Q: The target is the Fe-S assembly protein IscX from Actinomycetes: MRWTDIQQIAARLAAKHPDRAPLSVEFPEVRDLVIGLEGFSDDPARYNVRILESIQLAWSDRRNGSDASNGSGGKD

The starting binder is an antibody Fv: VH: QVQLVQSGAEVKKPGASVKVSCKAFGYTFTDHLMHWVRQAPGQGLEWVGWIYPRRGIPRYAQKFQGRVTMTRDTSISTAYMELSRLRSDDTAVYYCARALNLDTWAFDSWGQGTMVTVSS VL: DIQMTQSPSSVSASVGDRVTIACQASQYIDNFLNWYQQRPGKAPQLLIYKASTLHSGVPSRFSGSGSGTDFTLTINSLQPEDFATYYCQQDLDLALTFGGGTKLEIK

The two are predicted to dock like this:
């Protein structure tokens, strides 16, 4: 599983961290959580902020799906 | 058929604000980032920012911080860009553009563009 | 911000020619590079994403190559409808940036 496997990463984060609010997780922690996933097999340094934001957004979508219309920052 | 339909041309004086709308058709509006890109007459493309319609979360290019606001109304599948404290160098065609997906921020669908003219 | 430099700024060519357009990033962007065609008076249209993946409906005479900092758009057997301006765009960084454009004109 590589950095660009955003949907697979997001699914694993949602399953592993059901109590986290993804939009409130800072990018350095998003990076560290992804590196810690079982089956992660990419270079830990080959991330960028754009990919981390894409992962965070996809993670928030998978956690509940009920937050589509909520615009408040830091909440899914 | 994916389609983005923008509001009509605007003529504004310096110091005013403009709000451009972009109505989405033919796809799930909340599944894709909506970007805004502008093009001054005879010039290249300039990224302004994006909004994620599902969460209402915007990000702005640093150049526009404090002057641009991006919002959406998911009930009518419409994105908005408001630019304030207009000046003559804001004269441009403003495009909304849909990102392909969260993995790739290539713009696979574009609105027709909205000309905003700022003149004294 | 990641600066994108296109060359040449304009090129004249004939129908049937092979044309190449270069795009260089100011820093490493892997394959996070997209290409657009803009015909006069029209919105841009996506040609290629991820440096080399042809977008659906784009003719096979268009191809993209490169990775890292140096990228090329190639048009094989130029057609009349290909006279347009071409832009590269990086999507590695949050501050998305475009190249300055290459205008392709009929000779």
């Amino acid at each position: 599983m590589r950095w660009t496997d955003i949907q697979q990463i997001a699914a694993r984060l949602a399953a592993k961290h059901p109590d986290r609010a993804p939009l409130s997780v800072e990018f350095p922690e998003v990076r560290d959580l992804v590196i810690g996933l079982e089956g992660f097999s990419d270079d830990p340094a080959r991330y960028n902020v754009r990919i981390l934001e894409s992962i965070q957004l996809a993670w928030s979508d998978r956690r509940n799906g009920s937050d589509a219309s909520n615009g408040s920052g830091g909440k899914d | 058929q994916v389609q983005l339909v923008q509001s009509g041309a605007e003529v504004k004086k310096p110091g005013a604000s403009v709000k451009v709308s972009c109505k989405a058709f033919g796809y799930t509006f909340t599944d894709h980032l909506m970007h805004w890109v502008r093009q001054a007459p005879g010039q290249g493309l300039e990224w302004v920012g994006w909004i994620y319609p599902r969460r209402g979360i915007p990000r702005y290019a640093q150049k526009f911080q404090g002057r641009v606001t991006m919002t959406r109304d998911t009930s009518i599948s419409t994105a908005y860009m408001e630019l304030s404290r207009l000046r003559s160098d804001d004269t441009a065609v403003y495009y909304c553009a849909r990102a392909l997906n969260l993995d790739t921020w290539a713009f696979d669908s574009w609105g027709q563009g909205t000309m905003v003219t700022v003149s004294s | 911000d990641i600066q994108m430099t296109q060359s040449p700024s304009s090129v004249s060519a004939s129908v049937g020619d092979r044309v190449t357009i270069a795009c260089q990033a100011s820093q490493y962007i892997d394959n996070f590079l997209n290409w657009y065609q803009q015909r006069p008076g029209k919105a841009p249209q996506l040609l290629i994403y991820k440096a080399s993946t042809l977008h659906s409906g784009v003719p096979s005479r268009f191809s993209g190559s490169g990775s890292g900092t140096d990228f090329t758009l190639t048009i094989n057997s130029l057609q009349p409808e290909d006279f347009a301006t071409y832009y590269c765009q990086q999507d590695l960084d949050l501050a998305l940036t475009f190249g300055g454009g290459t205008k392709l004109e009929i000779k």

How does it sit on the target?

A: All structures and binding effects here are a model's predictions, presumably reasonable but not measured. Numbering is sequential along each chain, with HC and LC marking the binder's heavy and light chains.

The Fv lies mainly along the target helix bearing R50, E53, L57 and D61. In CDR-H2, HC R59 forms a salt bridge with target E53, while HC Y52 and HC R54 hold target D61. CDR-H3 rests on the same helix and meets CDR-L3 around target R50. This is our first baseline, the design to beat.

Q: What does HC Y52D/L102V do?

A: HC Y52 lies against target L57 and hydrogen-bonds to target D61. HC L102 touches target L57 and A58, and makes a backbone hydrogen bond with target S54. With both mutated, computed binding goes down sharply, and no reliable pose emerges. An aspartate may repel target D61, and valine may be too short, but their effects can't be separated here.

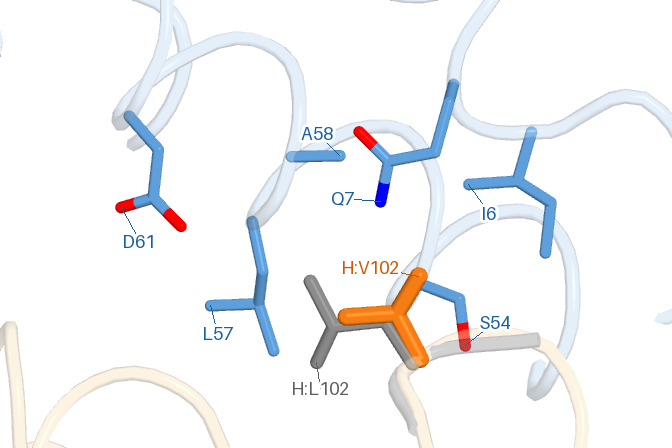
HC L102V, overlaid on the baseline pose near target S54, L57 and A58, with the old side chain gray, the new one orange and target residues blue. Only one of the repeated predictions is pictured each time, with dashes for its possible hydrogen bonds; some don't hold up in repeat predictions, and the text doesn't count them.

Q: And HC R59I?

A: HC R59 supplies the salt bridge to target E53. Predicted affinity falls steeply. The binder can't be placed with confidence, plausibly because isoleucine has neither the charge nor the reach to pair with that glutamate.

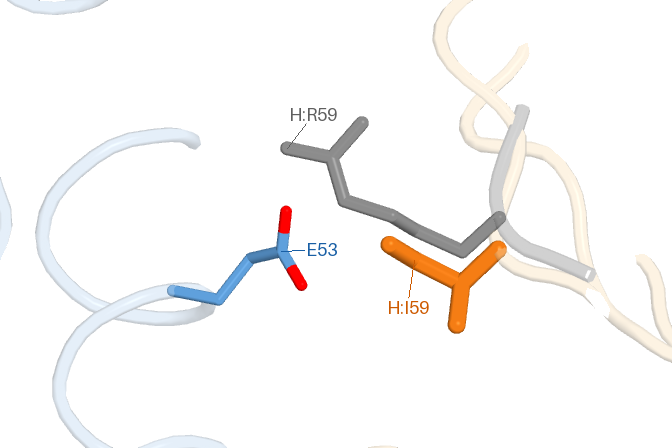
HC R59I, overlaid on the baseline pose beside target E53.

Q: How about HC L102N with LC L94F?

A: HC L102 covers target L57 and A58, and LC L94 leans on target R50. The pair is expected to reduce affinity, and the pose is uncertain. Polar asparagine may suit that nonpolar patch poorly, or phenylalanine may crowd its neighbors.

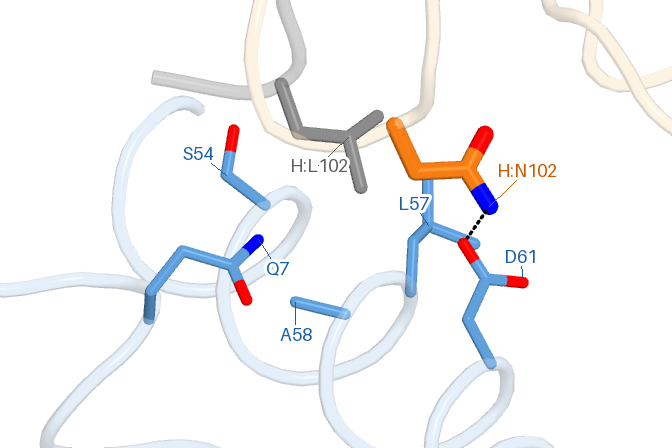
HC L102N with target S54, L57 and A58.

Q: What happens with HC Y52Q?

A: This replaces the tyrosine touching target L57 and D61. Computed binding goes down a long way, leaving no dependable pose. Glutamine can hydrogen-bond and is uncharged, so the ring's shape and reach probably matter. Losing the ring could also account for the earlier design containing HC Y52D.

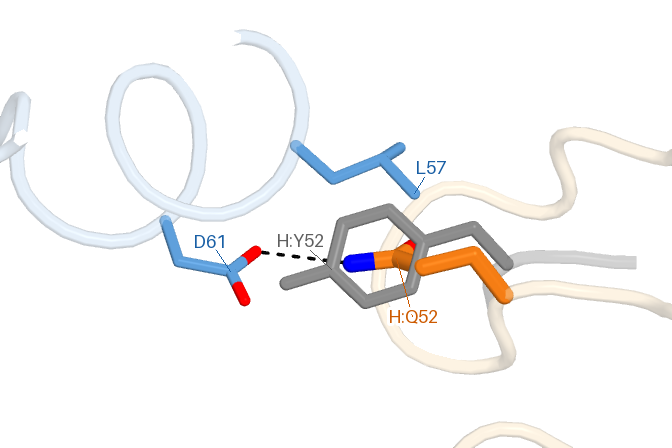
HC Y52Q with target L57 and D61.

Q: And HC R54Y?

A: HC R54 forms a salt bridge with target D61. Tyrosine is expected to reduce affinity greatly. Its contacts can't be read reliably, but the likely cost is the missing positive charge beside that aspartate.

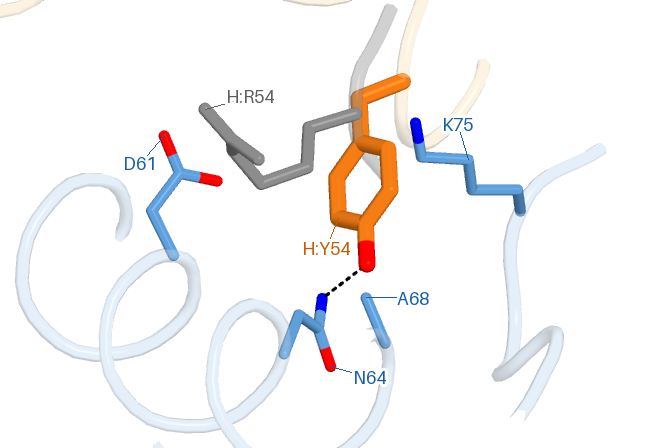
HC R54Y with target D61, N64, A68 and K75.

Q: What about LC D93A?

A: LC D93 only grazes target R50. Predicted affinity falls, with no trustworthy pose. So light a contact hardly explains this, though the aspartate may attract the arginine from a distance or help shape CDR-L3.

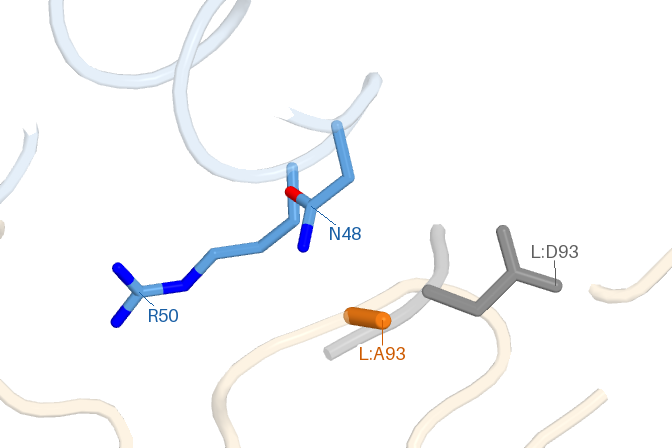
LC D93A with target N48 and R50.

Q: How does HC I57V fare?

A: HC I57, in CDR-H2, rests against target L23. Computed binding goes up, and this design becomes the baseline. Valine only brushes target L23, so added contact isn't the explanation. Perhaps the smaller side chain lets the loop settle more easily.

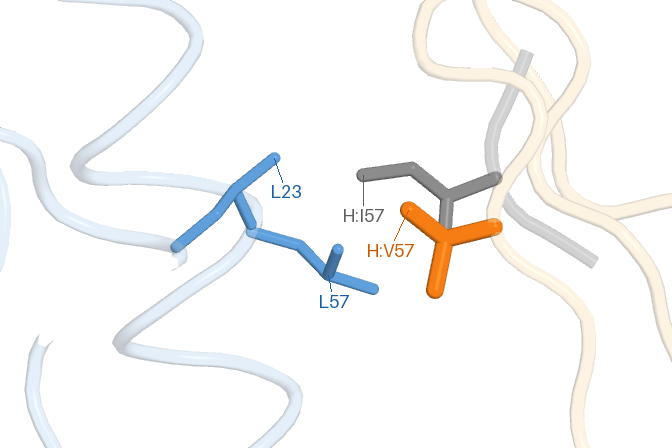
HC I57V with target L23 and L57.

Q: What about HC P58T with LC L92W?

A: HC P58 has no consistent target contact, while LC L92 now lies against target N48 and I51. Predicted affinity rises substantially, and both mutations join the baseline. HC T58 stays off the target, and LC W92 rests on target N48. Elsewhere, HC W105 gains contact with target E53, and LC F32 with target R50 and I51. The larger ring or a freer CDR-H2 backbone may seat the Fv better, but neither mutation can be credited alone.

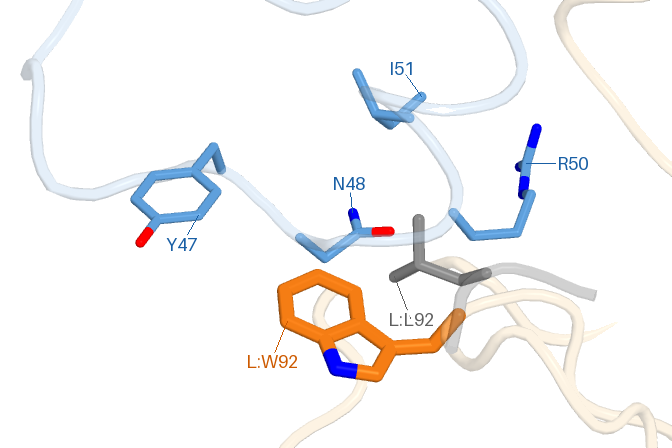
LC L92W with target Y47, N48, R50 and I51.

Q: And LC D91L?

A: LC D91 holds target R50 through a salt bridge and a backbone hydrogen bond. Computed binding goes down. Leucine keeps the backbone bond, and HC W105 gains a hydrogen bond to target S54, but that apparently doesn't repay the lost charge pair.

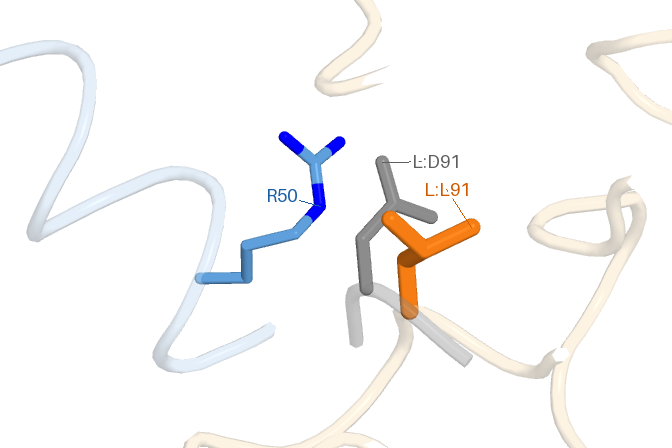
LC D91L with target R50.

Q: What does HC L33H do?

A: HC L33, in CDR-H1, makes only glancing contact with target L57. Predicted affinity falls sharply. Histidine touches it just as lightly, but HC W50 and HC L102 lose their packing there, and HC W105 leaves target E53. New hydrogen bonds link the HC L102 backbone to target R50 and LC Y28 to target R46. The original leucine probably supports a hydrophobic cluster that a polar ring disturbs.

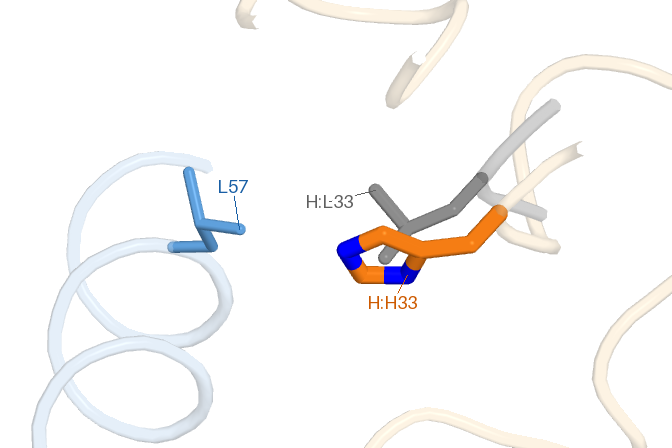
HC L33H with target L57.

Q: How about LC D30Y?

A: LC D30 sits in CDR-L1 without a lasting target contact. The mutation is expected to reduce affinity. Tyrosine lies against target R46 and hydrogen-bonds to it, and LC W92 adds contacts with target N48 and I51, but HC W105 comes off target E53. Gains at the rim may come at the center's expense.

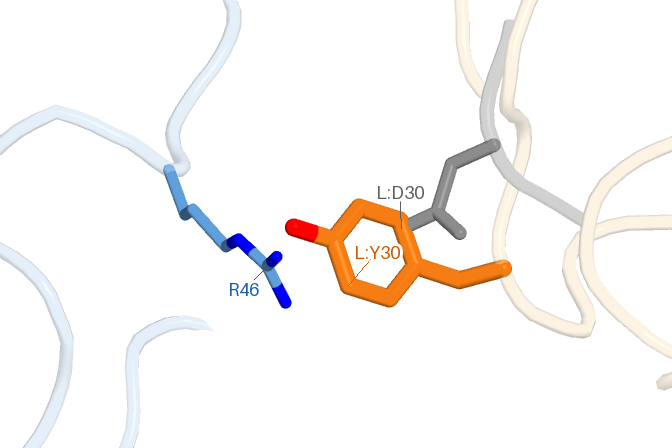
LC D30Y with target R46.

Q: And HC D103G?

A: HC D103, in CDR-H3, touches target I6 and makes a backbone hydrogen bond with target R50. Predicted affinity rises, making this the new baseline. Glycine gives up target I6 but keeps the backbone bond, and LC L94 now reaches target F27. Removing the side chain may spare the cost of partly burying a charge, or let the loop fit more closely.

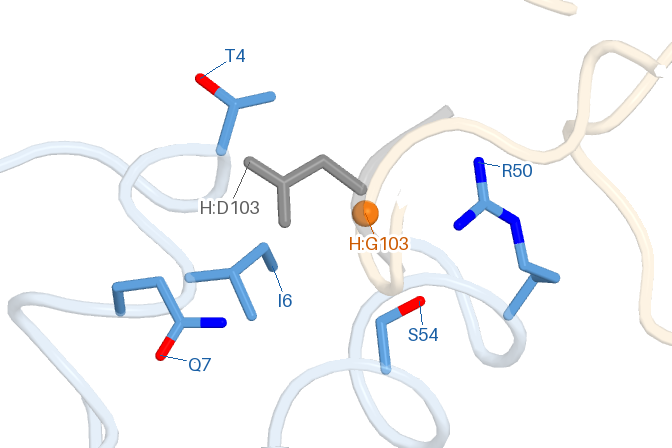
HC D103G with target I6, R50 and S54.

Q: What happens with LC D91W?

A: LC D91 still has its salt bridge and backbone bond to target R50. With tryptophan, computed binding goes down. The backbone bond survives, the ring lies against the arginine, and hydrogen bonds appear nearby. However, HC G103 and LC L94 lose their hold on target R50. As with leucine, the missing negative charge seems the likeliest cause.

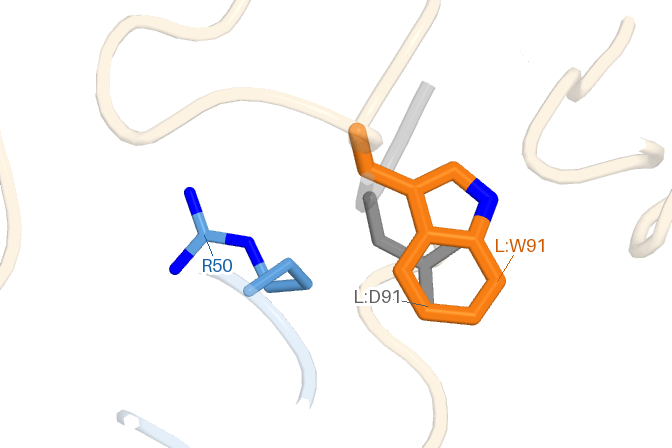
LC D91W with target R50.

Q: What about HC R55N/G56W?

A: HC R55 rests on target L23 and, in this baseline, forms a salt bridge with target D67. HC G56 has no regular partner. Predicted affinity is essentially unchanged, so the baseline stays. Asparagine skims target L23, L57 and S60, and tryptophan meets target K75. HC V57 picks up target L57, while LC L94 loses target F27. The gains and losses may cancel.

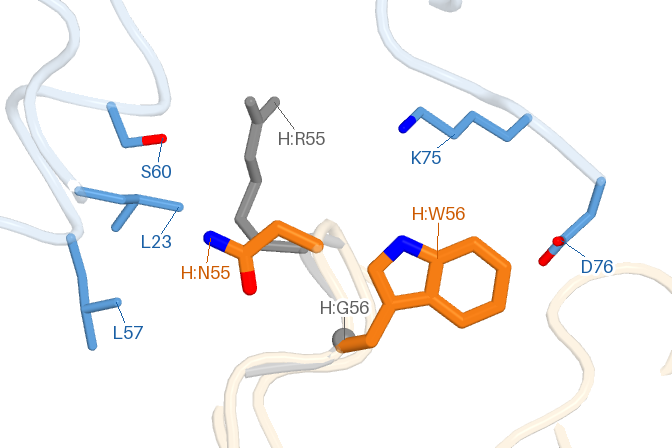
HC R55N/G56W near target L23, L57, S60 and K75, with the old binder overlaid on the new pose.

Q: And HC R59M with LC L94F?

A: HC R59 pairs with target E53, and LC L94 nestles among target F27, V49, R50 and E53. Computed binding goes down steeply. Methionine finds no stable contact, and phenylalanine keeps all its partners except target F27. The lost salt bridge is the main suspect, given HC R59I, though LC L94F may contribute.

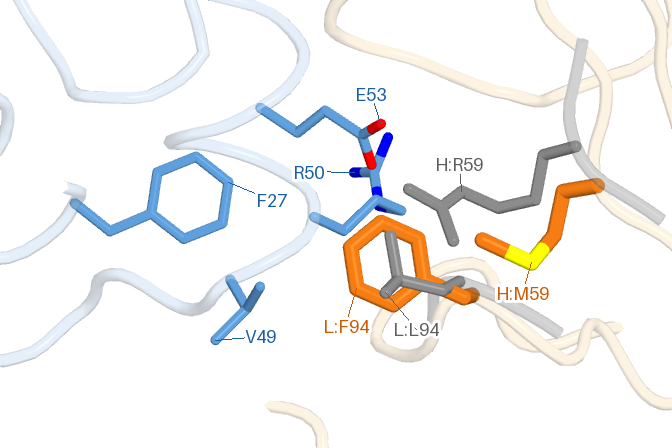
LC L94F and HC R59M with target F27, V49, R50 and E53.

Q: How does HC R55L with LC W92N fare?

A: HC R55 contacts target L23 and D67, and LC W92 lies on target N48. Computed binding holds about level, and neither mutation is kept. The pose shifts, with leucine lightly touching target L57, S60, D61 and N64. Asparagine sits against target N48 and adds a hydrogen bond, which may offset losses elsewhere.

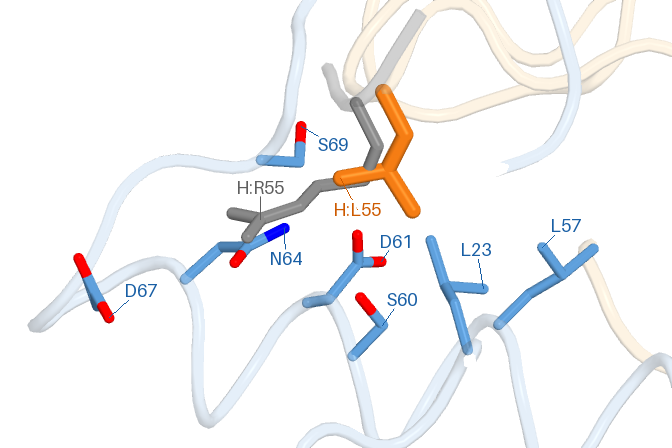
HC R55L with target L23, L57, S60, D61, N64 and D67.

Q: What does LC D30G do?

A: LC D30 now just brushes target R46. Predicted affinity stays about the same, and the baseline stands. Glycine makes no persistent contact, suggesting that the aspartate adds little and that tyrosine's earlier cost comes from its bulk.

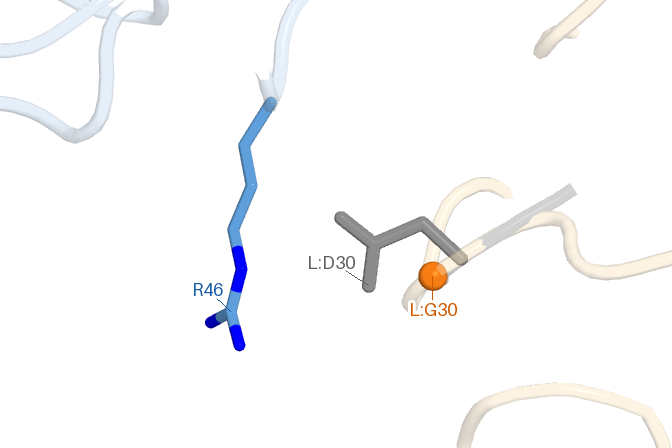
LC D30G with target R46.

Q: Which design is best overall?

A: The one combining HC I57V/P58T/D103G with LC L92W. Its predicted affinity is far above that of the start, and its interface is modelled confidently. Its sequence is: VH: QVQLVQSGAEVKKPGASVKVSCKAFGYTFTDHLMHWVRQAPGQGLEWVGWIYPRRGVTRYAQKFQGRVTMTRDTSISTAYMELSRLRSDDTAVYYCARALNLGTWAFDSWGQGTMVTVSS VL: DIQMTQSPSSVSASVGDRVTIACQASQYIDNFLNWYQQRPGKAPQLLIYKASTLHSGVPSRFSGSGSGTDFTLTINSLQPEDFATYYCQQDWDLALTFGGGTKLEIK

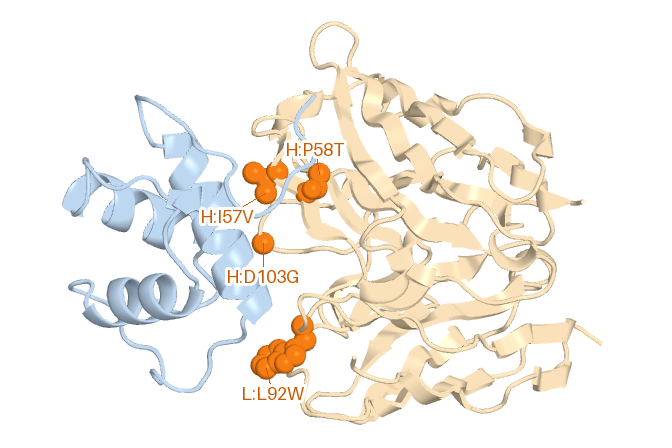
The final complex, with the target pale blue, the binder pale orange and side chains that differ from the start as orange spheres.

Q: So what does this target want from a binder?

A: The predictions favor matching the charges along its helix: HC R59 for target E53, HC R54 for target D61, and LC D91 for target R50, with acidic LC D93 nearby. They also favor a hydrogen-bonding aromatic at HC Y52 and nonpolar side chains around target L57, from HC L33, HC W50 and probably HC L102.

Smaller residues do better at HC V57 and HC G103. LC W92 and HC T58 are favored as a pair, and leucine is the safer choice at LC L94, though it is never varied alone. HC R55 appears more tolerant, and LC D30 accepts glycine but not tyrosine.

The predictions argue against trading the central salt bridges for hydrophobic bulk, putting polar residues into the cluster around target L57, or adding rim contacts that loosen the center.